# Changes to a nanobody against a cupin domain protein

The starting design is a nanobody that lies along a strand of its target, a cupin domain-containing protein from Eubacteriales. All structures and binding changes described here are computed predictions, not observations.

Target sequence: MIKKQEELKVTVTEKAKGGEGVFVNEHVLVGDEFFGKGRLYAKCKLAPGHSVGNHTHTGEMEVCYFLSGEGTVECDGVETKVKAGDVNLVNPGENHAVINTGNEDLVYMALILYA

Starting design: EVQLVESGGGLVQPGGSLRLSCAASGRTESIQEMAWFRQAPGQEREFVAGIEFEYNSLLYADSVRGRFTNSRDNSKNTLYLQMNSLRAEDTAVYYCAADVEGDFFTSPGEGAADYWGQGTLVTVSS

Predicted complex (target, then binder):
Amino acid sequence: MIKKQEELKVTVTEKAKGGEGVFVNEHVLVGDEFFGKGRLYAKCKLAPGHSVGNHTHTGEMEVCYFLSGEGTVECDGVETKVKAGDVNLVNPGENHAVINTGNEDLVYMALILYA
Amino acid sequence: EVQLVESGGGLVQPGGSLRLSCAASGRTESIQEMAWFRQAPGQEREFVAGIEFEYNSLLYADSVRGRFTNSRDNSKNTLYLQMNSLRAEDTAVYYCAADVEGDFFTSPGEGAADYWGQGTLVTVSS
Repeated sequence: MIKKQEELKVTVTEKAKGGEGVFVNEHVLVGDEFFGKGRLYAKCKLAPGHSVGNHTHTGEMEVCYFLSGEGTVECDGVETKVKAGDVNLVNPGENHAVINTGNEDLVYMALILYA
Repeated sequence: EVQLVESGGGLVQPGGSLRLSCAASGRTESIQEMAWFRQAPGQEREFVAGIEFEYNSLLYADSVRGRFTNSRDNSKNTLYLQMNSLRAEDTAVYYCAADVEGDFFTSPGEGAADYWGQGTLVTVSS
């Protein structure tokens, strides 16, 4: 089967995980398409100054693979700049926040798999 | 176990407003997320709006953002959906759903819900 981009489910989260502004997800996989192995595979977008607040992944991992823009990932109070091609790997029990500290949209693929 | 009871459905004109309520009872302390889904005749059930309880993040399908507002009253274990600027394509049975594992927000499909209400019919006549 082929999913055309215009048919993808799009969701908008306000103040995601206590962050600022809106977090836009274009979902590649939904529901039973994960076969119970994960819960997120989406193209994610944050406008300048928008963020996903710091949160901890329990019993799961997350990969954020950055495609365009610039931002900052925060973990345990330590801020690290990220850009296109960079990867934020969050192992079970770890935390992160994702902040668009740049001037253009921060776009990345997000994948959450269960441990 | 958790029981969900929807109310507030009815007949409304295009451009009108309607407020849905979902009362949760039973072992509600285990609920981590609640959401509204809807199903039009001959269509798959689709996600509409949700709230996760840990951070109070509000999630919307793009098609309803700006028109629908999800809110929660913890003291009454009640989820509300305020629907404004209603259109004919909003006609559907609206279902309240709850999840104890927190999967709605990242996998917006009906398979994520642990509990469902019976549904309430919203008809937008044109």

Residues are numbered sequentially along each chain, not by an antibody convention. Binder L58 in CDR2 and framework Y60 and D62 form backbone hydrogen bonds with target E14, V12 and V10, respectively. In CDR3, T106 rests against target R39 and L40, and P108 against target T11 and H27.

## L to K at position 58

Binder L58 pairs its backbone with that of target E14. With lysine here, predicted binding is stronger, and this design becomes the current lead. K58 keeps the same hydrogen bond, so the contacts do not explain the gain.

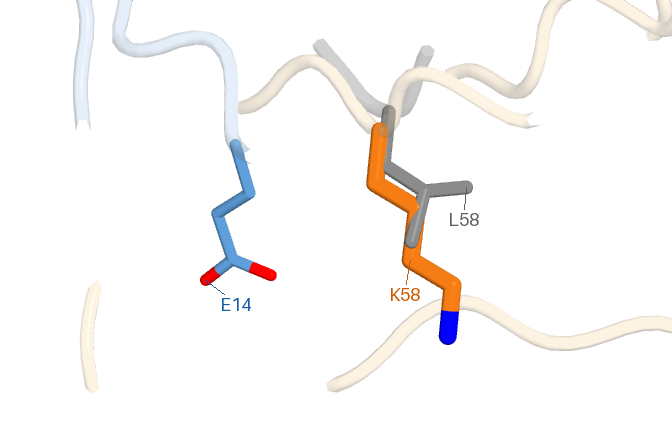
L to K at position 58 beside target E14, with the old side chain gray, the new one orange and target residues blue. In every panel, a dashed line is a polar contact in that particular model; some don't hold up in repeat predictions, and the text doesn't count them.

## S to T at position 57

In CDR2, S57 hydrogen-bonds to the backbone of target K15 and K17. Threonine is predicted to be very harmful, so serine stays. The complex can no longer be modelled with confidence; perhaps the extra methyl group cannot fit so near the target loop.

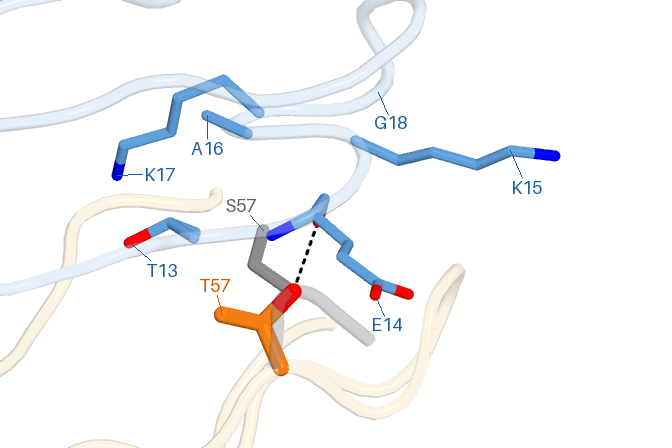
S to T at position 57, with target T13 through G18.

## E to K at position 54 and S to G at position 107

Binder E54 in CDR2 has no lasting target contact, while S107 in CDR3 hydrogen-bonds to the backbone of target G31. Predicted affinity rises, and both changes are carried forward.

K54 also lacks a partner, and G107 only grazes target R39. Elsewhere, binder E52 gains a salt bridge to target K17, while binder D103 approaches the similarly charged target E60. The bridge may contribute, but neither change can be credited alone.

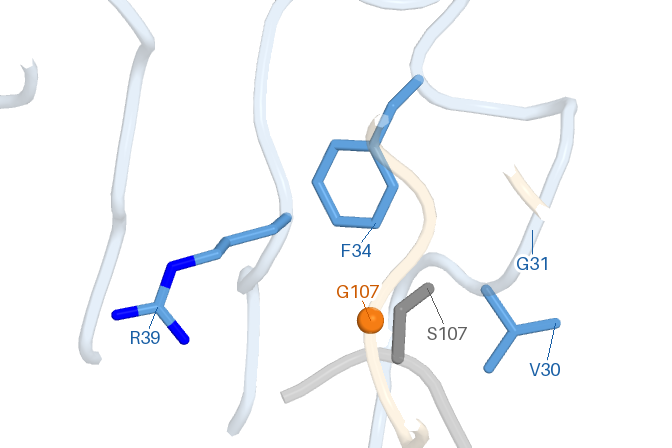
S to G at position 107, with target V30, G31, F34 and R39.

## F to G at position 104 and G to S at position 107

Both CDR3 residues only brush target R39. The pair of changes is predicted to be harmless but brings no gain, and is not kept. G104 has no steady contact, and S107 lightly touches target H27, F34 and R39, suggesting that the aromatic ring contributes little.

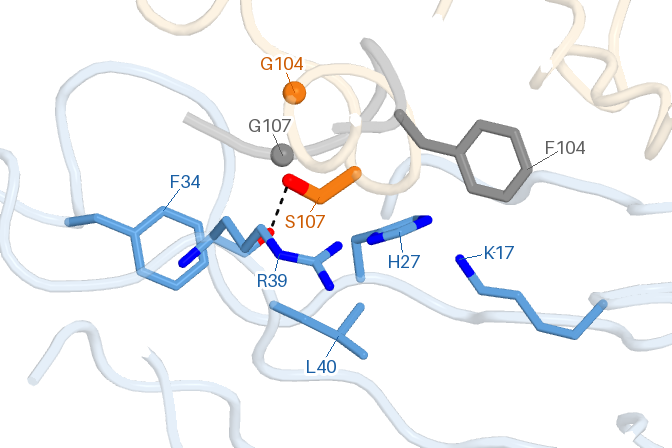
F to G at position 104 and G to S at position 107, with target K17, H27, F34, R39 and L40.

## E to R at position 52 and Y to E at position 55

These CDR2 residues both engage target K17, E52 through a salt bridge and Y55 through packing. This design is expected to be a far weaker binder and is set aside. No reliable pose emerges. Arginine may repel the lysine, and glutamate offers it no aromatic surface, but the effects cannot be separated.

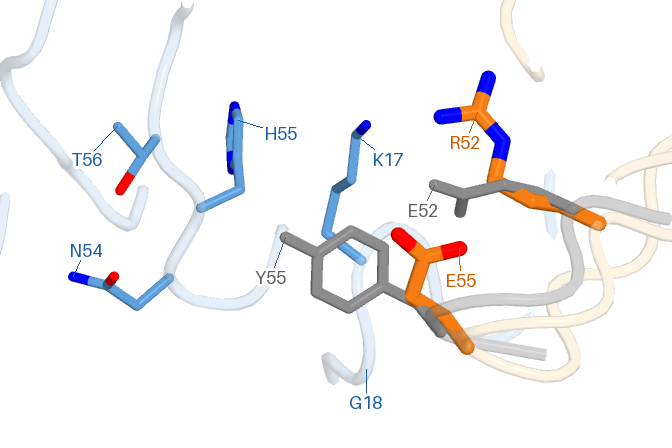
E to R at position 52 and Y to E at position 55, with target K17, G18, N54, H55 and T56.

## P to L at position 108

In the current lead, P108 makes only glancing contact with target G31. Leucine is predicted to be helpful and is adopted. It settles against target T11 and H27, while binder G107 gains backbone hydrogen bonds to target G31 and R39. The larger nonpolar side chain probably covers this surface better, and removing the proline ring may let the loop adjust.

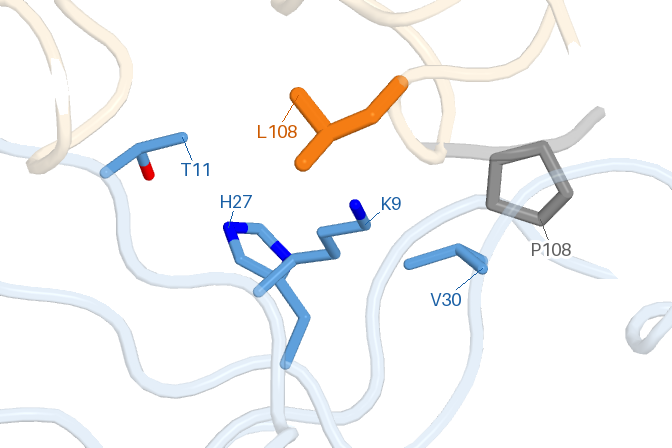
P to L at position 108, with the old binder overlaid on the new pose beside target K9, T11, H27 and V30.

## E to R at position 101 and T to E at position 106

Within CDR3, E101 has no stable target contact, and T106 leans on target R39. Predicted binding is stronger with the two changes, making this the current lead.

R101 finds no steady partner, but E106 forms a salt bridge with target R39 and lies against target L40. Binder D103 now bridges target K17 and R39, and binder L108 reaches target K9. In exchange, binder E52 releases K17, and binder G107 loses its bond to R39. Pairing acids with the target's basic residues plausibly drives the gain, although neither change is tested alone.

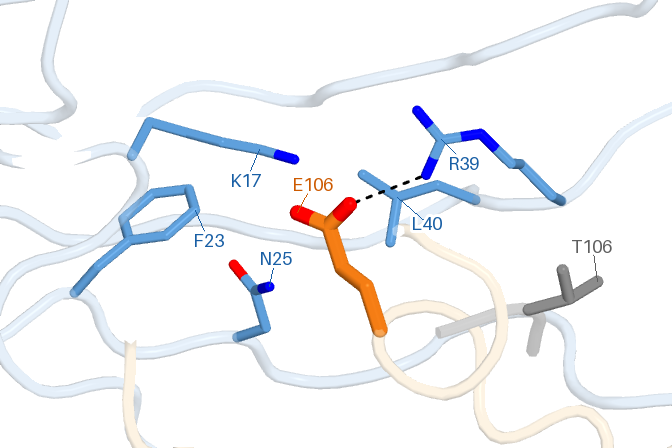
T to E at position 106, with the old binder overlaid on the new pose beside target K17, F23, N25, R39 and L40.

## L to P at position 108

Binder L108 now covers target K9, T11, H27 and V30. When proline returns, predicted affinity falls, so leucine stays. P108 misses T11, and binder D103 loses its salt bridges as target K17 pairs with binder E52 again. Leucine may therefore help position the wider loop.

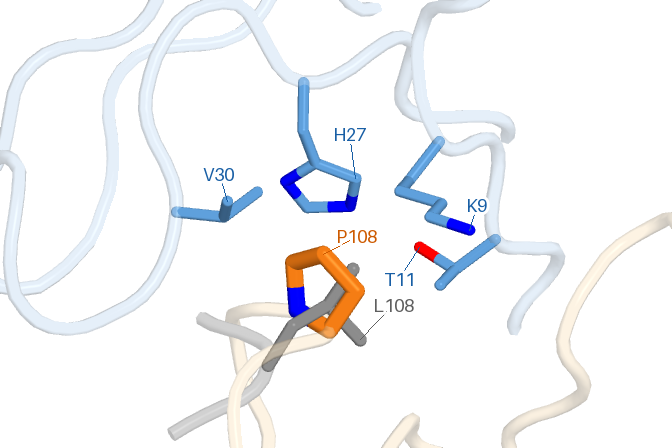
L to P at position 108, with target K9, T11, H27 and V30.

## G to E at position 102

G102 in CDR3 makes no persistent target contact. Predicted binding is essentially unchanged with glutamate, and the current lead stands. E102 also has no partner, which probably explains the tolerance, although a few contacts shift elsewhere.

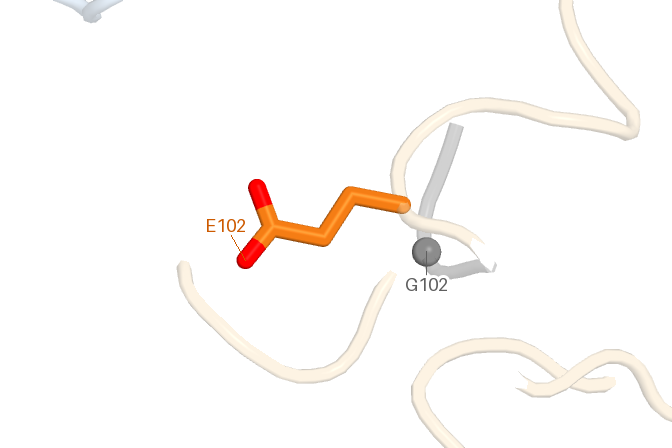
G to E at position 102, with no target residue near enough to draw.

## L to P at position 108 and G to T at position 109

Binder L108 sits on target K9, T11, H27 and V30, whereas its neighbour G109 has no regular contact. Together the changes are predicted to be harmful, and neither is kept. T109 meets target G31, but P108 retains only T11 and H27, and binder D103 lets go of target K17. The added packing apparently cannot offset the losses.

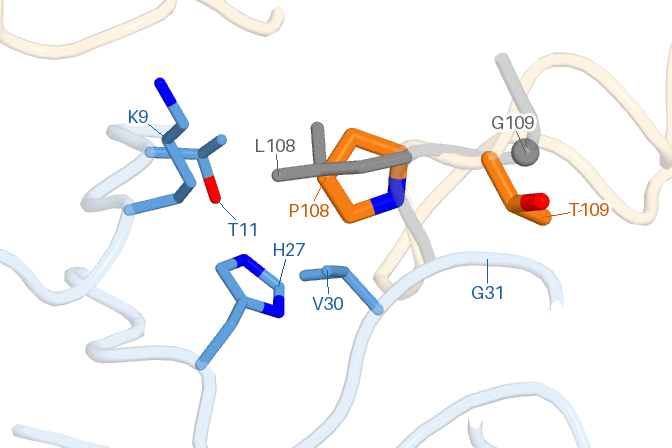
L to P at position 108 and G to T at position 109, with target K9, T11, H27, V30 and G31.

## L to S at position 108

This design places a small polar residue where leucine meets the patch around target T11 and H27. It is expected to be a weaker binder and is dropped. S108 merely skims target V30, G31 and R39, and the salt bridges of binder D103 disappear. Serine probably offers too little nonpolar surface.

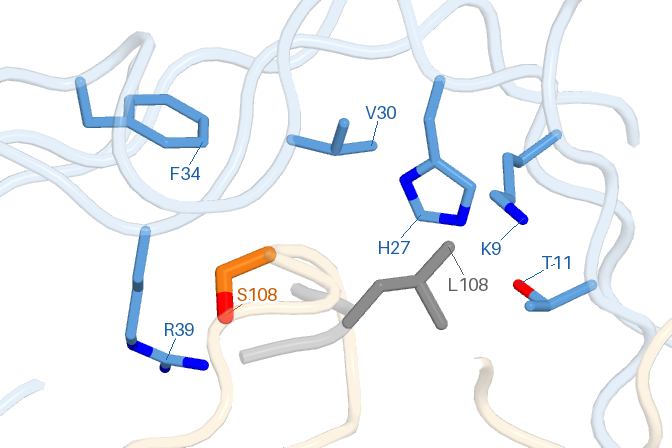
L to S at position 108, with target K9, T11, H27, V30, F34 and R39.

## D to T at position 103

Binder D103 forms salt bridges with target K17 and R39, though it lies near the acidic target E60. With threonine, predicted binding is weaker, so aspartate remains. T103 only brushes target R39 and Y114, and binder L108 slips off target K9 and V30. The bridges seem to outweigh any repulsion from E60.

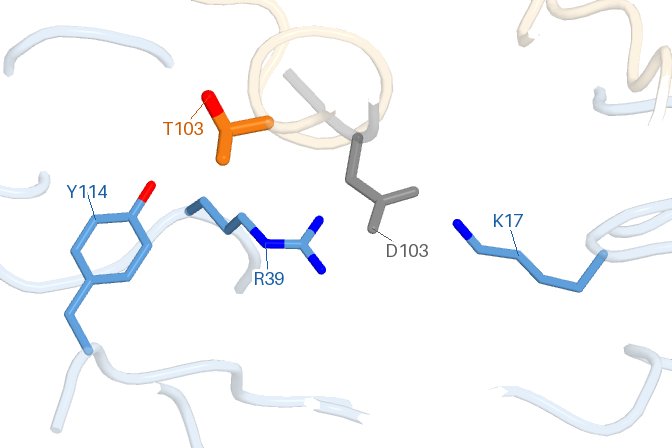
D to T at position 103, with target K17, R39 and Y114.

## L to P at position 108 and A to L at position 112

Binder L108 spans target K9, T11, H27 and V30; A112, further along CDR3, has no steady partner. Predicted affinity falls, leaving the current lead in place. P108 holds only H27, L112 scarcely reaches target Y114, and binder D103 loses its salt bridges. The result resembles that of proline alone, which may account for it.

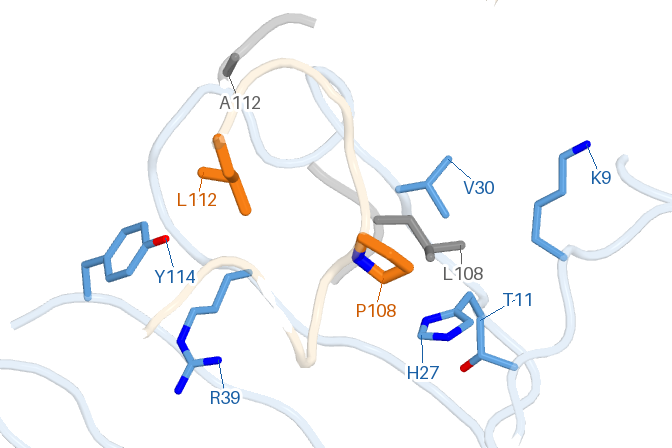
L to P at position 108 and A to L at position 112, with target K9, T11, H27, V30, R39 and Y114.

## L to V at position 108

Here a shorter nonpolar side chain replaces the leucine lying across target K9, T11, H27 and V30. The change is predicted to be harmful and is not adopted. V108 keeps T11 and H27 only, and binder D103 again loses its salt bridges. Reach appears to matter as well as hydrophobicity.

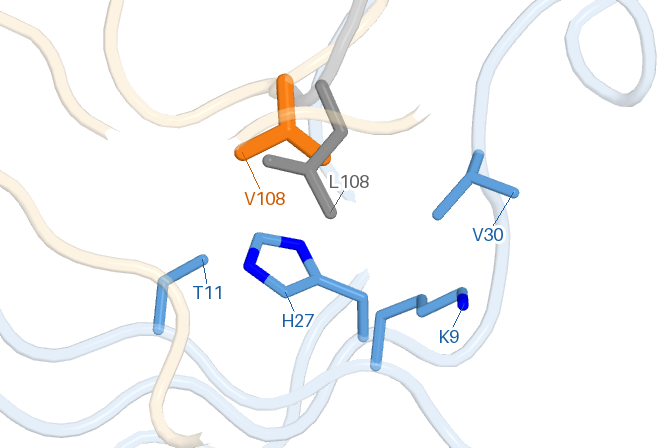
L to V at position 108, with target K9, T11, H27 and V30.

## L to P at position 108 and A to V at position 113

In CDR3, L108 occupies the patch around target H27, while A113 has no lasting contact. Predicted binding is weaker, and both changes are discarded. V113 remains unengaged, P108 misses target K9, and binder D103 loses its bridge to target R39. Losing leucine is again the likely cause.

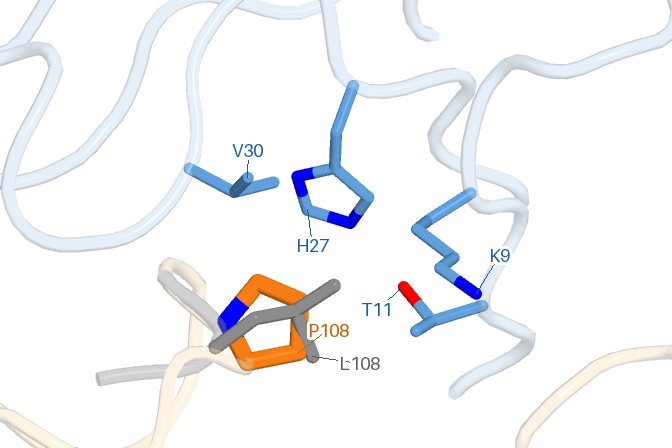
L to P at position 108, with target K9, T11, H27 and V30.

## The final design and what the predictions favor

The best design is the one reached with E to R at position 101 and T to E at position 106. It also carries K54, K58, G107 and L108, and is expected to be a far stronger binder than the starting design.

Final design: EVQLVESGGGLVQPGGSLRLSCAASGRTESIQEMAWFRQAPGQEREFVAGIEFKYNSKLYADSVRGRFTNSRDNSKNTLYLQMNSLRAEDTAVYYCAADVRGDFFEGLGEGAADYWGQGTLVTVSS

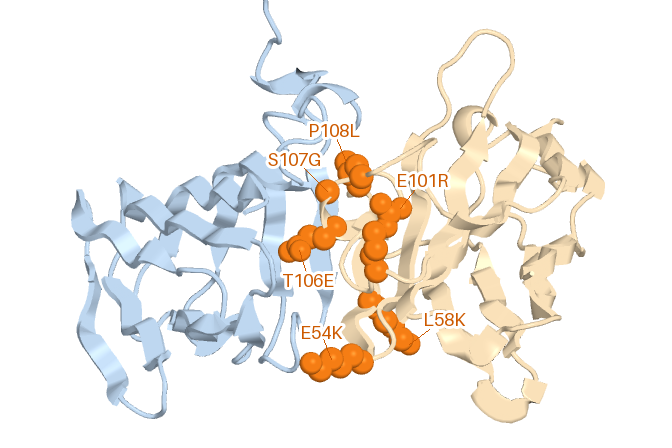
The final complex, with the target pale blue, the binder pale orange and side chains that differ from the start as orange spheres.

The predictions favor a binder that pairs its backbone at positions 58, 60 and 62 with the target strand from V10 to E14. The framework adds support, with E46 forming a salt bridge to target K9, F47 against target T11, and R65 against target V12 and V22. At the target loop around K17, the preferred binder residues are a small hydrogen-bonding serine at 57 and, tested only together, glutamate at 52 and tyrosine at 55.

In CDR3, the predictions favor an acid at 103 facing target K17 and R39, probably another at 106 facing R39, and leucine at 108 to span target K9, T11, H27 and V30. They argue against threonine at 57 or 103, against combining arginine at 52 with glutamate at 55, and against proline, serine or valine at 108.